A phenylalanine on one of the target's helices was the most distinctive residue of this site, with several antibody loops gathered around its ring in the starting model. The target was small ribosomal subunit protein uS10 from Verrucomicrobiota incertae sedis, possibly a single domain of it, and the binder was an antibody Fv. All structures and binding outcomes here were computational estimates, and none was measured.

Target sequence: MENSNLSKLKNKIRIILRSYHYKNIIEAVNNIMSIAFKTGSVFKGPVPLPVIKKKFAVNRSPHSDKESMDIFEIRIYKRLLDIIQPSPSTVDELKKLNLSSGVDINIII

Starting Fv: VH: EVQLVQSGAEVKKPGESLNISCKASGYSFTLPLIAWVRQLPGKGLEWMGIIHLDDSTTRYSPSFQGQVTISADKSISTAYLQWRSLKASDSAVYYCARIEVPYAGLGLWGRGTLVTVSS VL: QSVLTQPPSVSGAPGQRVTISCAGSSSNIGAGFDVYWYQQLPGTAPKLLIYGNNRRPSGVPDRFSGSKSGTSASLAITGLQAEDEADYYCQSFDGKQKTYGVFGTGTKVTVL

Numbering runs sequentially along each chain rather than following an antibody scheme. Binder residues are marked heavy-chain or light-chain, and unmarked residues belong to the target.

## Step 1: heavy-chain 33, light-chain 34

With tyrosine in place of heavy-chain Leu33 and glutamate in place of light-chain Asp34, predicted binding was far weaker than for the starting design. The leucine, in CDR-H1, had rested against Phe37, while the aspartate only grazed Lys44 and Gly45. No reliable pose emerged. Tyrosine may have crowded Phe37, but either swap could have been responsible.

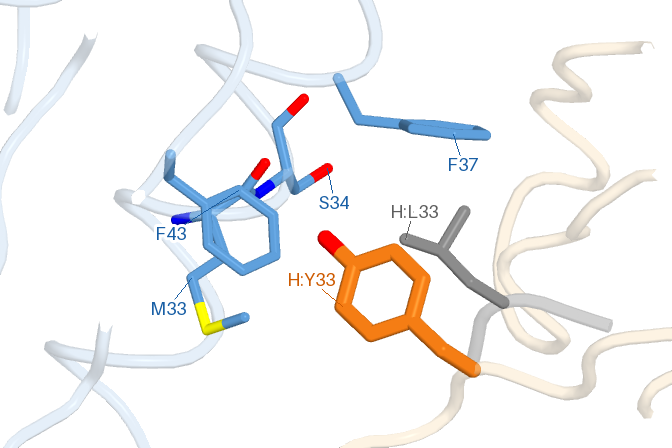
Tyrosine in place of heavy-chain Leu33 near Met33, Ser34 and Phe37, with the old side chain gray, the new one orange and target residues blue. Each close-up shows one of several predicted models, with close polar atoms joined by dashes; a bond that most other predictions lack is treated as absent in the text.

## Step 2: heavy-chain 55, light-chain 34 and 93

Asparagine in place of heavy-chain Asp55, valine in place of light-chain Asp34 and leucine in place of light-chain Phe93 came out far behind in the prediction. The aspartates had lain loosely beside Lys38 and Lys44, respectively, and the phenylalanine had covered Val42. Removing negative charge near lysines might have hurt, though the binding mode became too uncertain to tell.

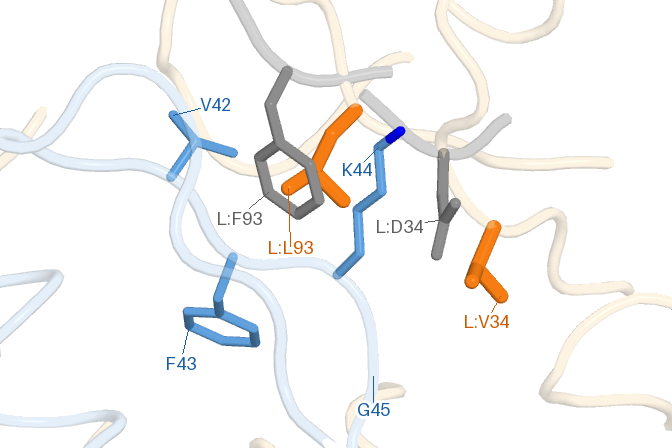
Leucine in place of light-chain Phe93 and valine in place of light-chain Asp34, near Val42, Lys44 and Gly45.

## Step 3: heavy-chain 55, light-chain 33 and 55

Asparagine in place of heavy-chain Asp55, alanine in place of light-chain Phe33 and lysine in place of light-chain Arg55 left predicted binding essentially unchanged. The asparagine lost the faint touch on Lys38, and the lysine skimmed Val47 as arginine had. Alanine scarcely reached Val42 and Ile84, so the ring's packing there seemed dispensable.

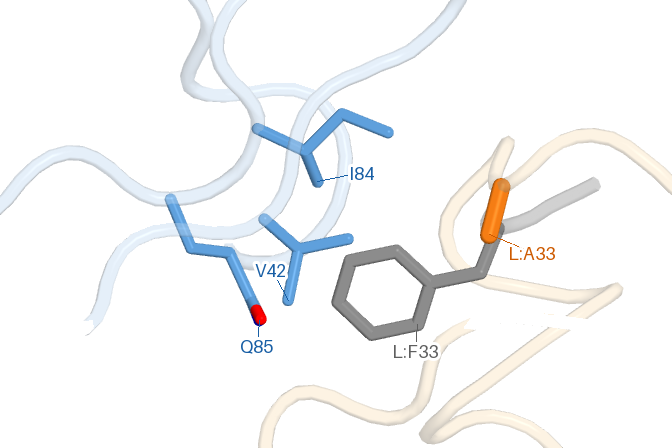
Alanine in place of light-chain Phe33, near Val42, Ile84 and Gln85.

## Step 4: heavy-chain 55 and 99, light-chain 55

The modelled interface deteriorated sharply with glutamate in place of heavy-chain Asp55, tyrosine in place of heavy-chain Ile99 and lysine in place of light-chain Arg55. No dependable pose remained. The lysine had just been tolerated, and the glutamate preserved the charge near Lys38. Suspicion therefore fell on tyrosine: the isoleucine had no stable target contact, but a bulky ring at the base of CDR-H3 could have distorted the loop.

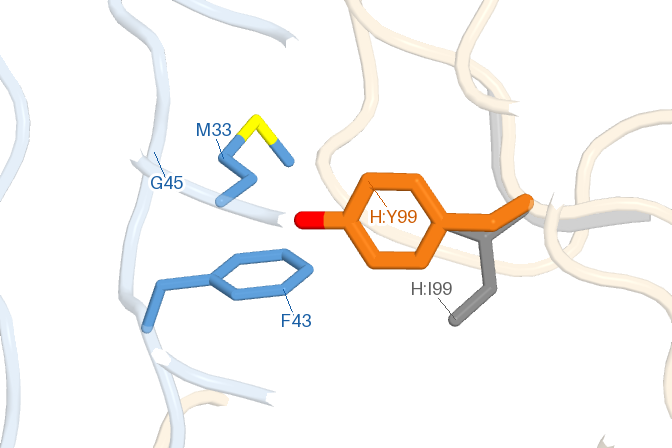
Tyrosine in place of heavy-chain Ile99, laid onto the earlier pose near Met33, Phe43 and Gly45.

## Step 5: heavy-chain 52, light-chain 34

A variant with aspartate in place of heavy-chain His52 and serine in place of light-chain Asp34 underperformed badly in silico. The histidine, in CDR-H2, had both hydrogen-bonded to Ser34 and leaned on Phe37, whereas the light-chain aspartate was peripheral. A short, charged side chain would probably cover Phe37 poorly, although no trustworthy pose was available to show it.

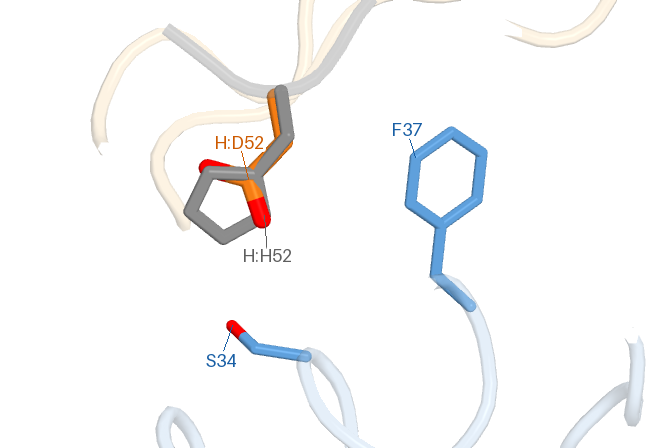
Aspartate in place of heavy-chain His52, laid onto the earlier pose near Ser34 and Phe37.

## Step 6: heavy-chain 52 and 104

Aspartate in place of heavy-chain His52, now with valine in place of heavy-chain Ala104, also fell far behind in the prediction. The alanine had brushed Met33, Phe43, Gly45 and Pro46, perhaps leaving little room for a branched side chain. The pose was again unresolved, and the repeated loss cast suspicion on the shared aspartate.

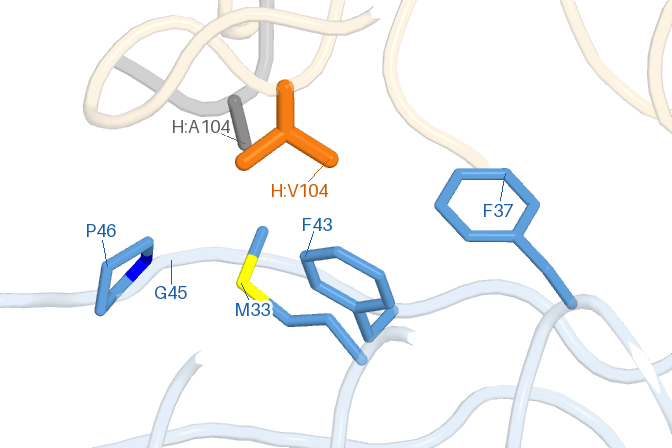
Valine in place of heavy-chain Ala104, near Met33, Phe43, Gly45 and Pro46.

## Step 7: heavy-chain 33 and 103

Predicted binding was much weaker with asparagine in place of heavy-chain Leu33 and phenylalanine in place of heavy-chain Tyr103, and the complex could not be placed reliably. The tyrosine had held no lasting contact. The likelier cause was exchanging the leucine's nonpolar surface against Phe37 for a polar amide.

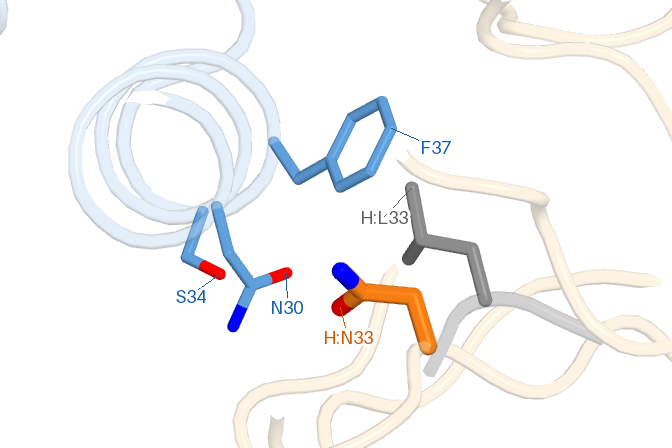
Asparagine in place of heavy-chain Leu33, near Asn30, Ser34 and Phe37.

## Step 8: light-chain 33 and 34

Glutamine in place of light-chain Phe33 and glutamate in place of light-chain Asp34 underperformed in silico. The packing on Val42 and Ile84 gave way to an uncertain pose. Since alanine had been tolerated at the first position, losing the ring seemed an insufficient explanation. Glutamine's polarity or glutamate's extra length beside Lys44 and Gly45 may have mattered.

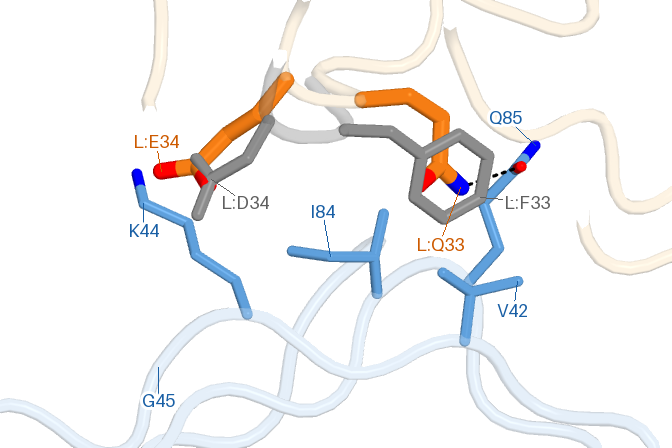
Glutamine in place of light-chain Phe33 and glutamate in place of light-chain Asp34, near Val42, Lys44 and Ile84.

## Step 9: heavy-chain 57, 59 and 103

With serine in place of both heavy-chain Thr57 and Arg59, and methionine in place of heavy-chain Tyr103, the modelled interface deteriorated severely. Threonine and arginine had both flanked Phe37, and the arginine had also hydrogen-bonded to its backbone. No credible pose survived, plausibly because serines were too short to enclose the ring.

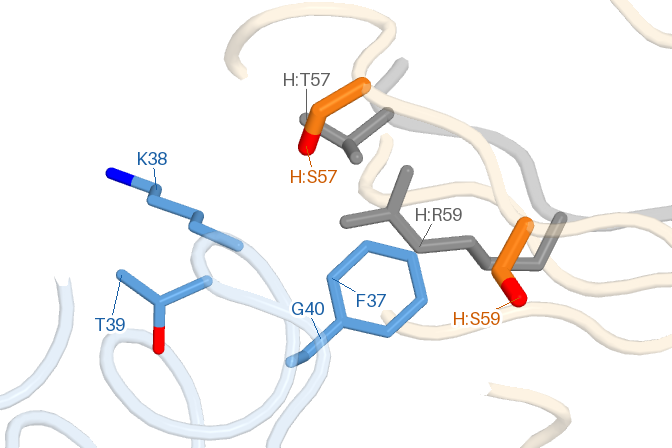
Serine in place of heavy-chain Thr57 and Arg59, near Phe37, Lys38 and Gly40.

## Step 10: light-chain 93 and 95

Asparagine in place of light-chain Phe93 and arginine in place of light-chain Gly95 came out ahead in the prediction, and the pair became the running best. Within CDR-L3, asparagine gave up most of the contact with Val42, while arginine lay against Gln85, which glycine had hardly reached. That added surface may have helped, but the swaps were not separated.

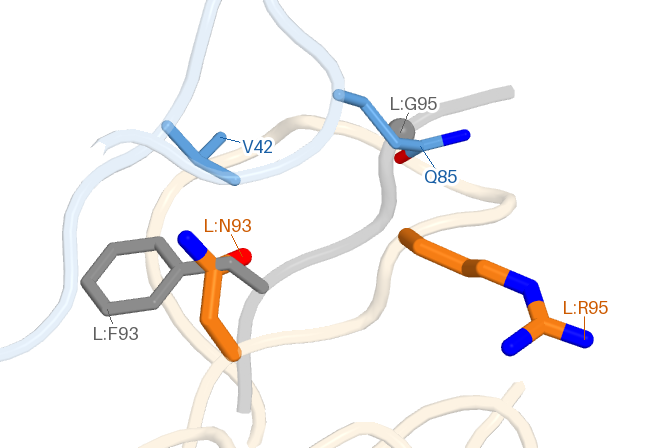
Asparagine in place of light-chain Phe93 and arginine in place of light-chain Gly95, near Val42 and Gln85.

## Step 11: heavy-chain 29 and 51, light-chain 95

Asparagine in place of heavy-chain Phe29, tryptophan in place of heavy-chain Ile51 and histidine in place of light-chain Arg95 gave weaker predicted binding than the running best. Histidine hydrogen-bonded to Gln85, but asparagine lost the packing on Lys23 and Ile26 and the backbone bond to Asn30. Tryptophan lost the isoleucine's light touch on Phe37, and its bulk may have disturbed CDR-H2.

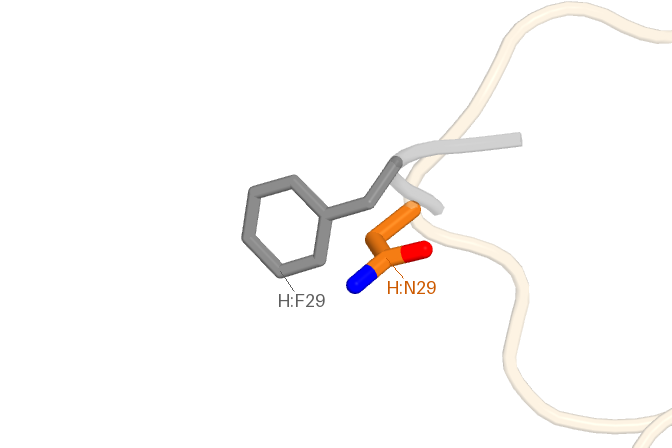
Asparagine in place of heavy-chain Phe29, with the old binder laid onto the new pose and no target residue close enough to draw.

## Step 12: heavy-chain 31, light-chain 55

Aspartate in place of heavy-chain Leu31 and methionine in place of light-chain Arg55 came out level in the prediction. Methionine sat on Pro48 as arginine had. Aspartate barely reached Asn30, giving up the leucine's backbone bond to it and its packing on Asn30, Met33 and Ser34. Another backbone bond to Asn30 passed from heavy-chain Phe29 to heavy-chain Thr30, suggesting that the loop could adjust.

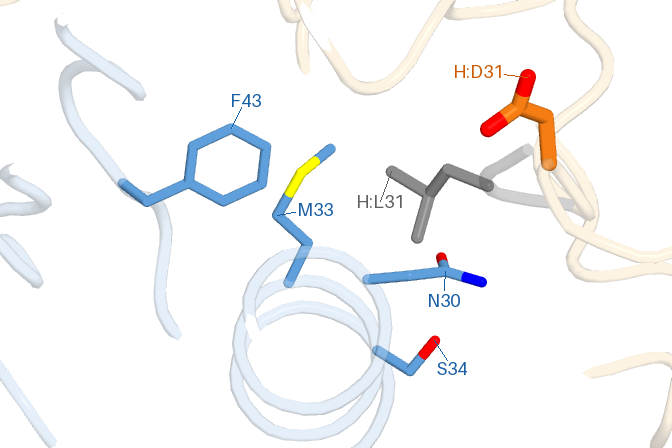
Aspartate in place of heavy-chain Leu31, near Asn30, Met33 and Ser34.

## Step 13: heavy-chain 33 and 101

Serine in place of heavy-chain Leu33 and isoleucine in place of heavy-chain Val101 performed far worse in silico, leaving no convincing pose. The valine had fitted against Ile26, Val29 and Asn30, where a larger residue might have clashed. Serine probably left Phe37 poorly covered. Larger, polar and smaller replacements for this leucine had now all accompanied heavy predicted losses, though never alone.

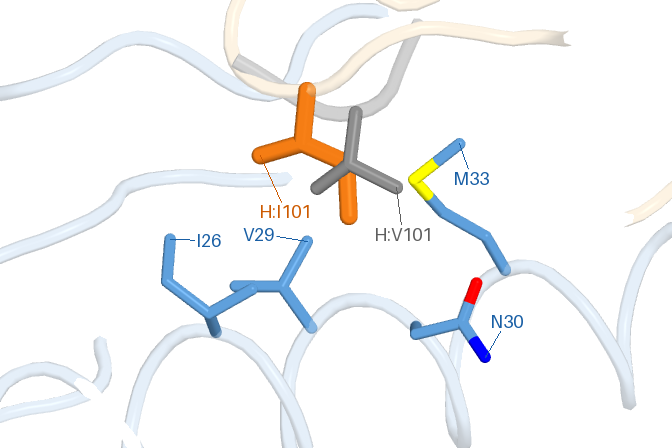
Isoleucine in place of heavy-chain Val101, near Ile26, Val29, Asn30 and Met33.

## Step 14: heavy-chain 31, light-chain 95

With tyrosine in place of heavy-chain Leu31 and glycine in place of light-chain Arg95, predicted binding was far stronger, and this became the running best. Tyrosine rested on Ile26 instead of the leucine's Asn30, Met33 and Ser34, and heavy-chain Pro102 joined it there. The restored glycine only skimmed Val42 and Gln85, showing that arginine was not essential.

Heavy-chain Arg59 and light-chain Lys98 gained hydrogen bonds to the backbones of Lys38 and Gln85, respectively, while heavy-chain Phe29 lost its bond to Asn30. Such scattered changes suggested that the whole Fv had settled differently.

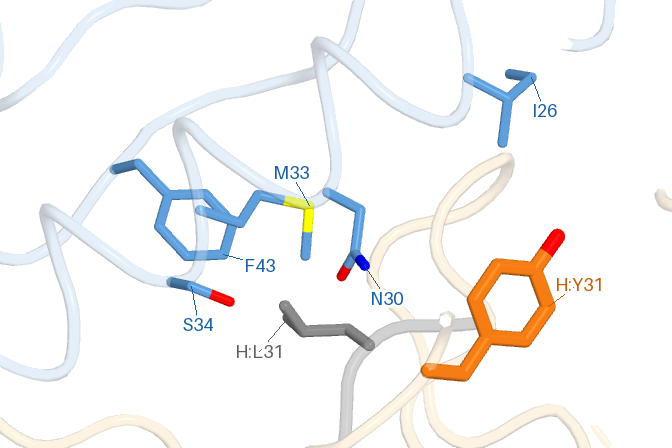
Tyrosine in place of heavy-chain Leu31, near Ile26, Asn30 and Met33.

## Step 15: light-chain 33 and 34

Leucine in place of light-chain Phe33 and serine in place of light-chain Asp34 made no appreciable difference in silico. Leucine kept Val42 but let go of Phe43, Lys44 and Ile84, and serine dropped a hydrogen bond to the Gly45 backbone. Light-chain Lys98 and Tyr100 also lost hydrogen bonds. New packing, including heavy-chain Ala104 against Met33 and Phe43, may have compensated.

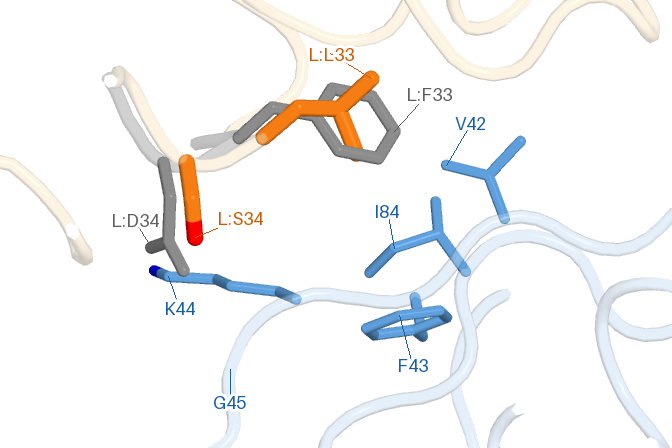
Leucine in place of light-chain Phe33 and serine in place of light-chain Asp34, near Val42, Lys44, Gly45 and Ile84.

## Step 16: heavy-chain 50, light-chain 96 and 99

The modelled interface improved with leucine in place of heavy-chain Ile50 and isoleucine in place of both light-chain Lys96 and Thr99, and all were carried forward. Leucine maintained the contact with Phe37, and light-chain Ile99 stayed at the fringe of Val42.

Where the lysine had found no steady partner, light-chain Ile96 nestled against Asn5 and Leu9 and made a backbone hydrogen bond to Gln85. This hydrophobic reach toward the N-terminal helix was a plausible, though unisolated, source of the gain. Heavy-chain Arg59 traded its bond to the Lys38 backbone for bonds to those of Gly40 and Ser41, while light-chain Asp34 and Lys98 lost their bonds to Gly45 and Gln85.

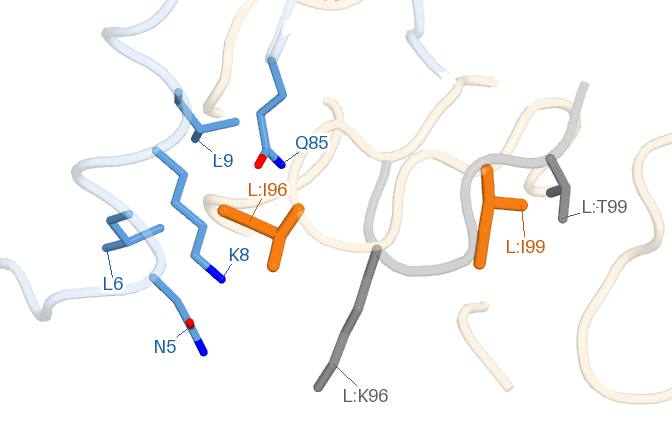
Isoleucine in place of light-chain Lys96 and Thr99, near Asn5, Leu9 and Gln85.

## Step 17: heavy-chain 52 and 55

Methionine in place of heavy-chain His52 and threonine in place of heavy-chain Asp55 fell behind the running best in the prediction. Methionine still lay against Ser34 and Phe37 but lost the Ser34 hydrogen bond and the contact with Lys38. Threonine forfeited a salt bridge that the aspartate had by then formed with Lys38, and light-chain Arg55 lost a bond to the Pro48 backbone. Packing alone apparently could not replace these polar interactions.

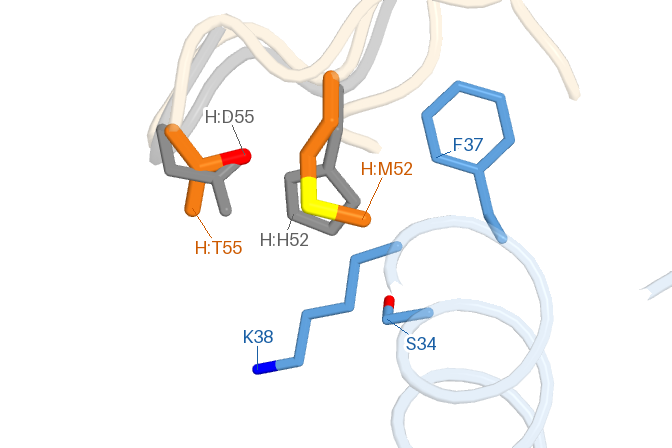
Methionine in place of heavy-chain His52 and threonine in place of heavy-chain Asp55, near Ser34, Phe37 and Lys38.

## Step 18: heavy-chain 29, light-chain 93

Predicted binding held steady with leucine in place of heavy-chain Phe29 and phenylalanine in place of light-chain Asn93, so neither was kept. The heavy-chain position no longer engaged the target with either residue. The restored ring pressed on Phe43, which asparagine had only grazed. This and other new packing may have been offset as light-chain Ala31 left Leu9 and light-chain Gly95 lost its backbone bond to Gln85.

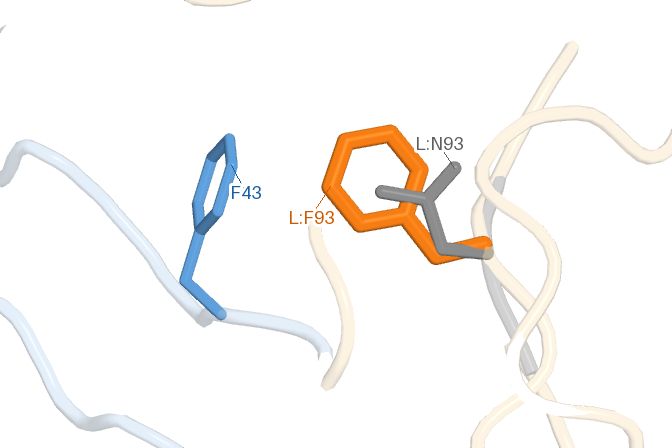
Phenylalanine in place of light-chain Asn93, near Phe43.

## The final design and the site

The overall best was the design from step 16, which came out far ahead of the start in the prediction and had a confidently modelled interface. It retained heavy-chain Tyr31 and Leu50 and light-chain Asn93, Ile96 and Ile99.

Final Fv: VH: EVQLVQSGAEVKKPGESLNISCKASGYSFTYPLIAWVRQLPGKGLEWMGLIHLDDSTTRYSPSFQGQVTISADKSISTAYLQWRSLKASDSAVYYCARIEVPYAGLGLWGRGTLVTVSS VL: QSVLTQPPSVSGAPGQRVTISCAGSSSNIGAGFDVYWYQQLPGTAPKLLIYGNNRRPSGVPDRFSGSKSGTSASLAITGLQAEDEADYYCQSNDGIQKIYGVFGTGTKVTVL

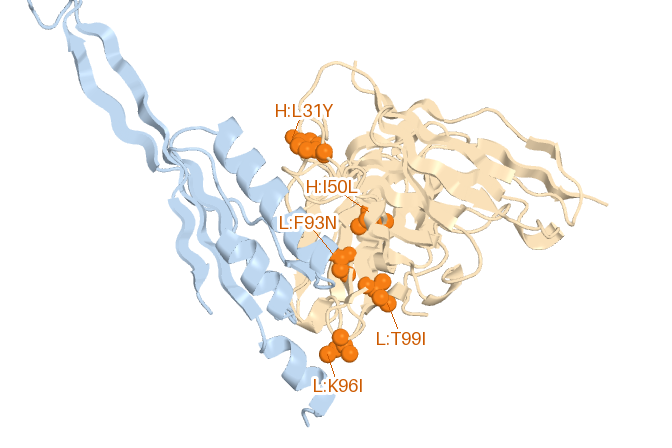
The whole final complex, with the target pale blue, the binder pale orange and side chains that differ from the start as orange spheres.

The predictions favored a close-fitting enclosure for Phe37: medium-sized aliphatic residues at heavy-chain 33 and 50, completed by heavy-chain His52, Thr57 and Arg59 and light-chain Tyr100. They also favored polar partners around it, with the histidine bonding to Ser34, the arginine reaching the backbone of Phe37, Gly40 and Ser41, and heavy-chain Asp55 pairing with Lys38.

Farther out, the favored design placed compact nonpolar heavy-chain Val101 and Pro102 against the helix around Ile26, and a hydrophobic residue at light-chain 96 against Leu9. Tyrosine at heavy-chain 31 accompanied the largest predicted gain, although it was not among the final model's main contacts. Light-chain 33, 55 and 93 allowed some variation.

Although the swaps always came in groups, the predictions argued against resizing heavy-chain Leu33 or making it polar, putting aspartate at heavy-chain 52, shortening heavy-chain 57 and 59 together, placing glutamate at light-chain 34, and adding bulk at heavy-chain 99, 101 or 104.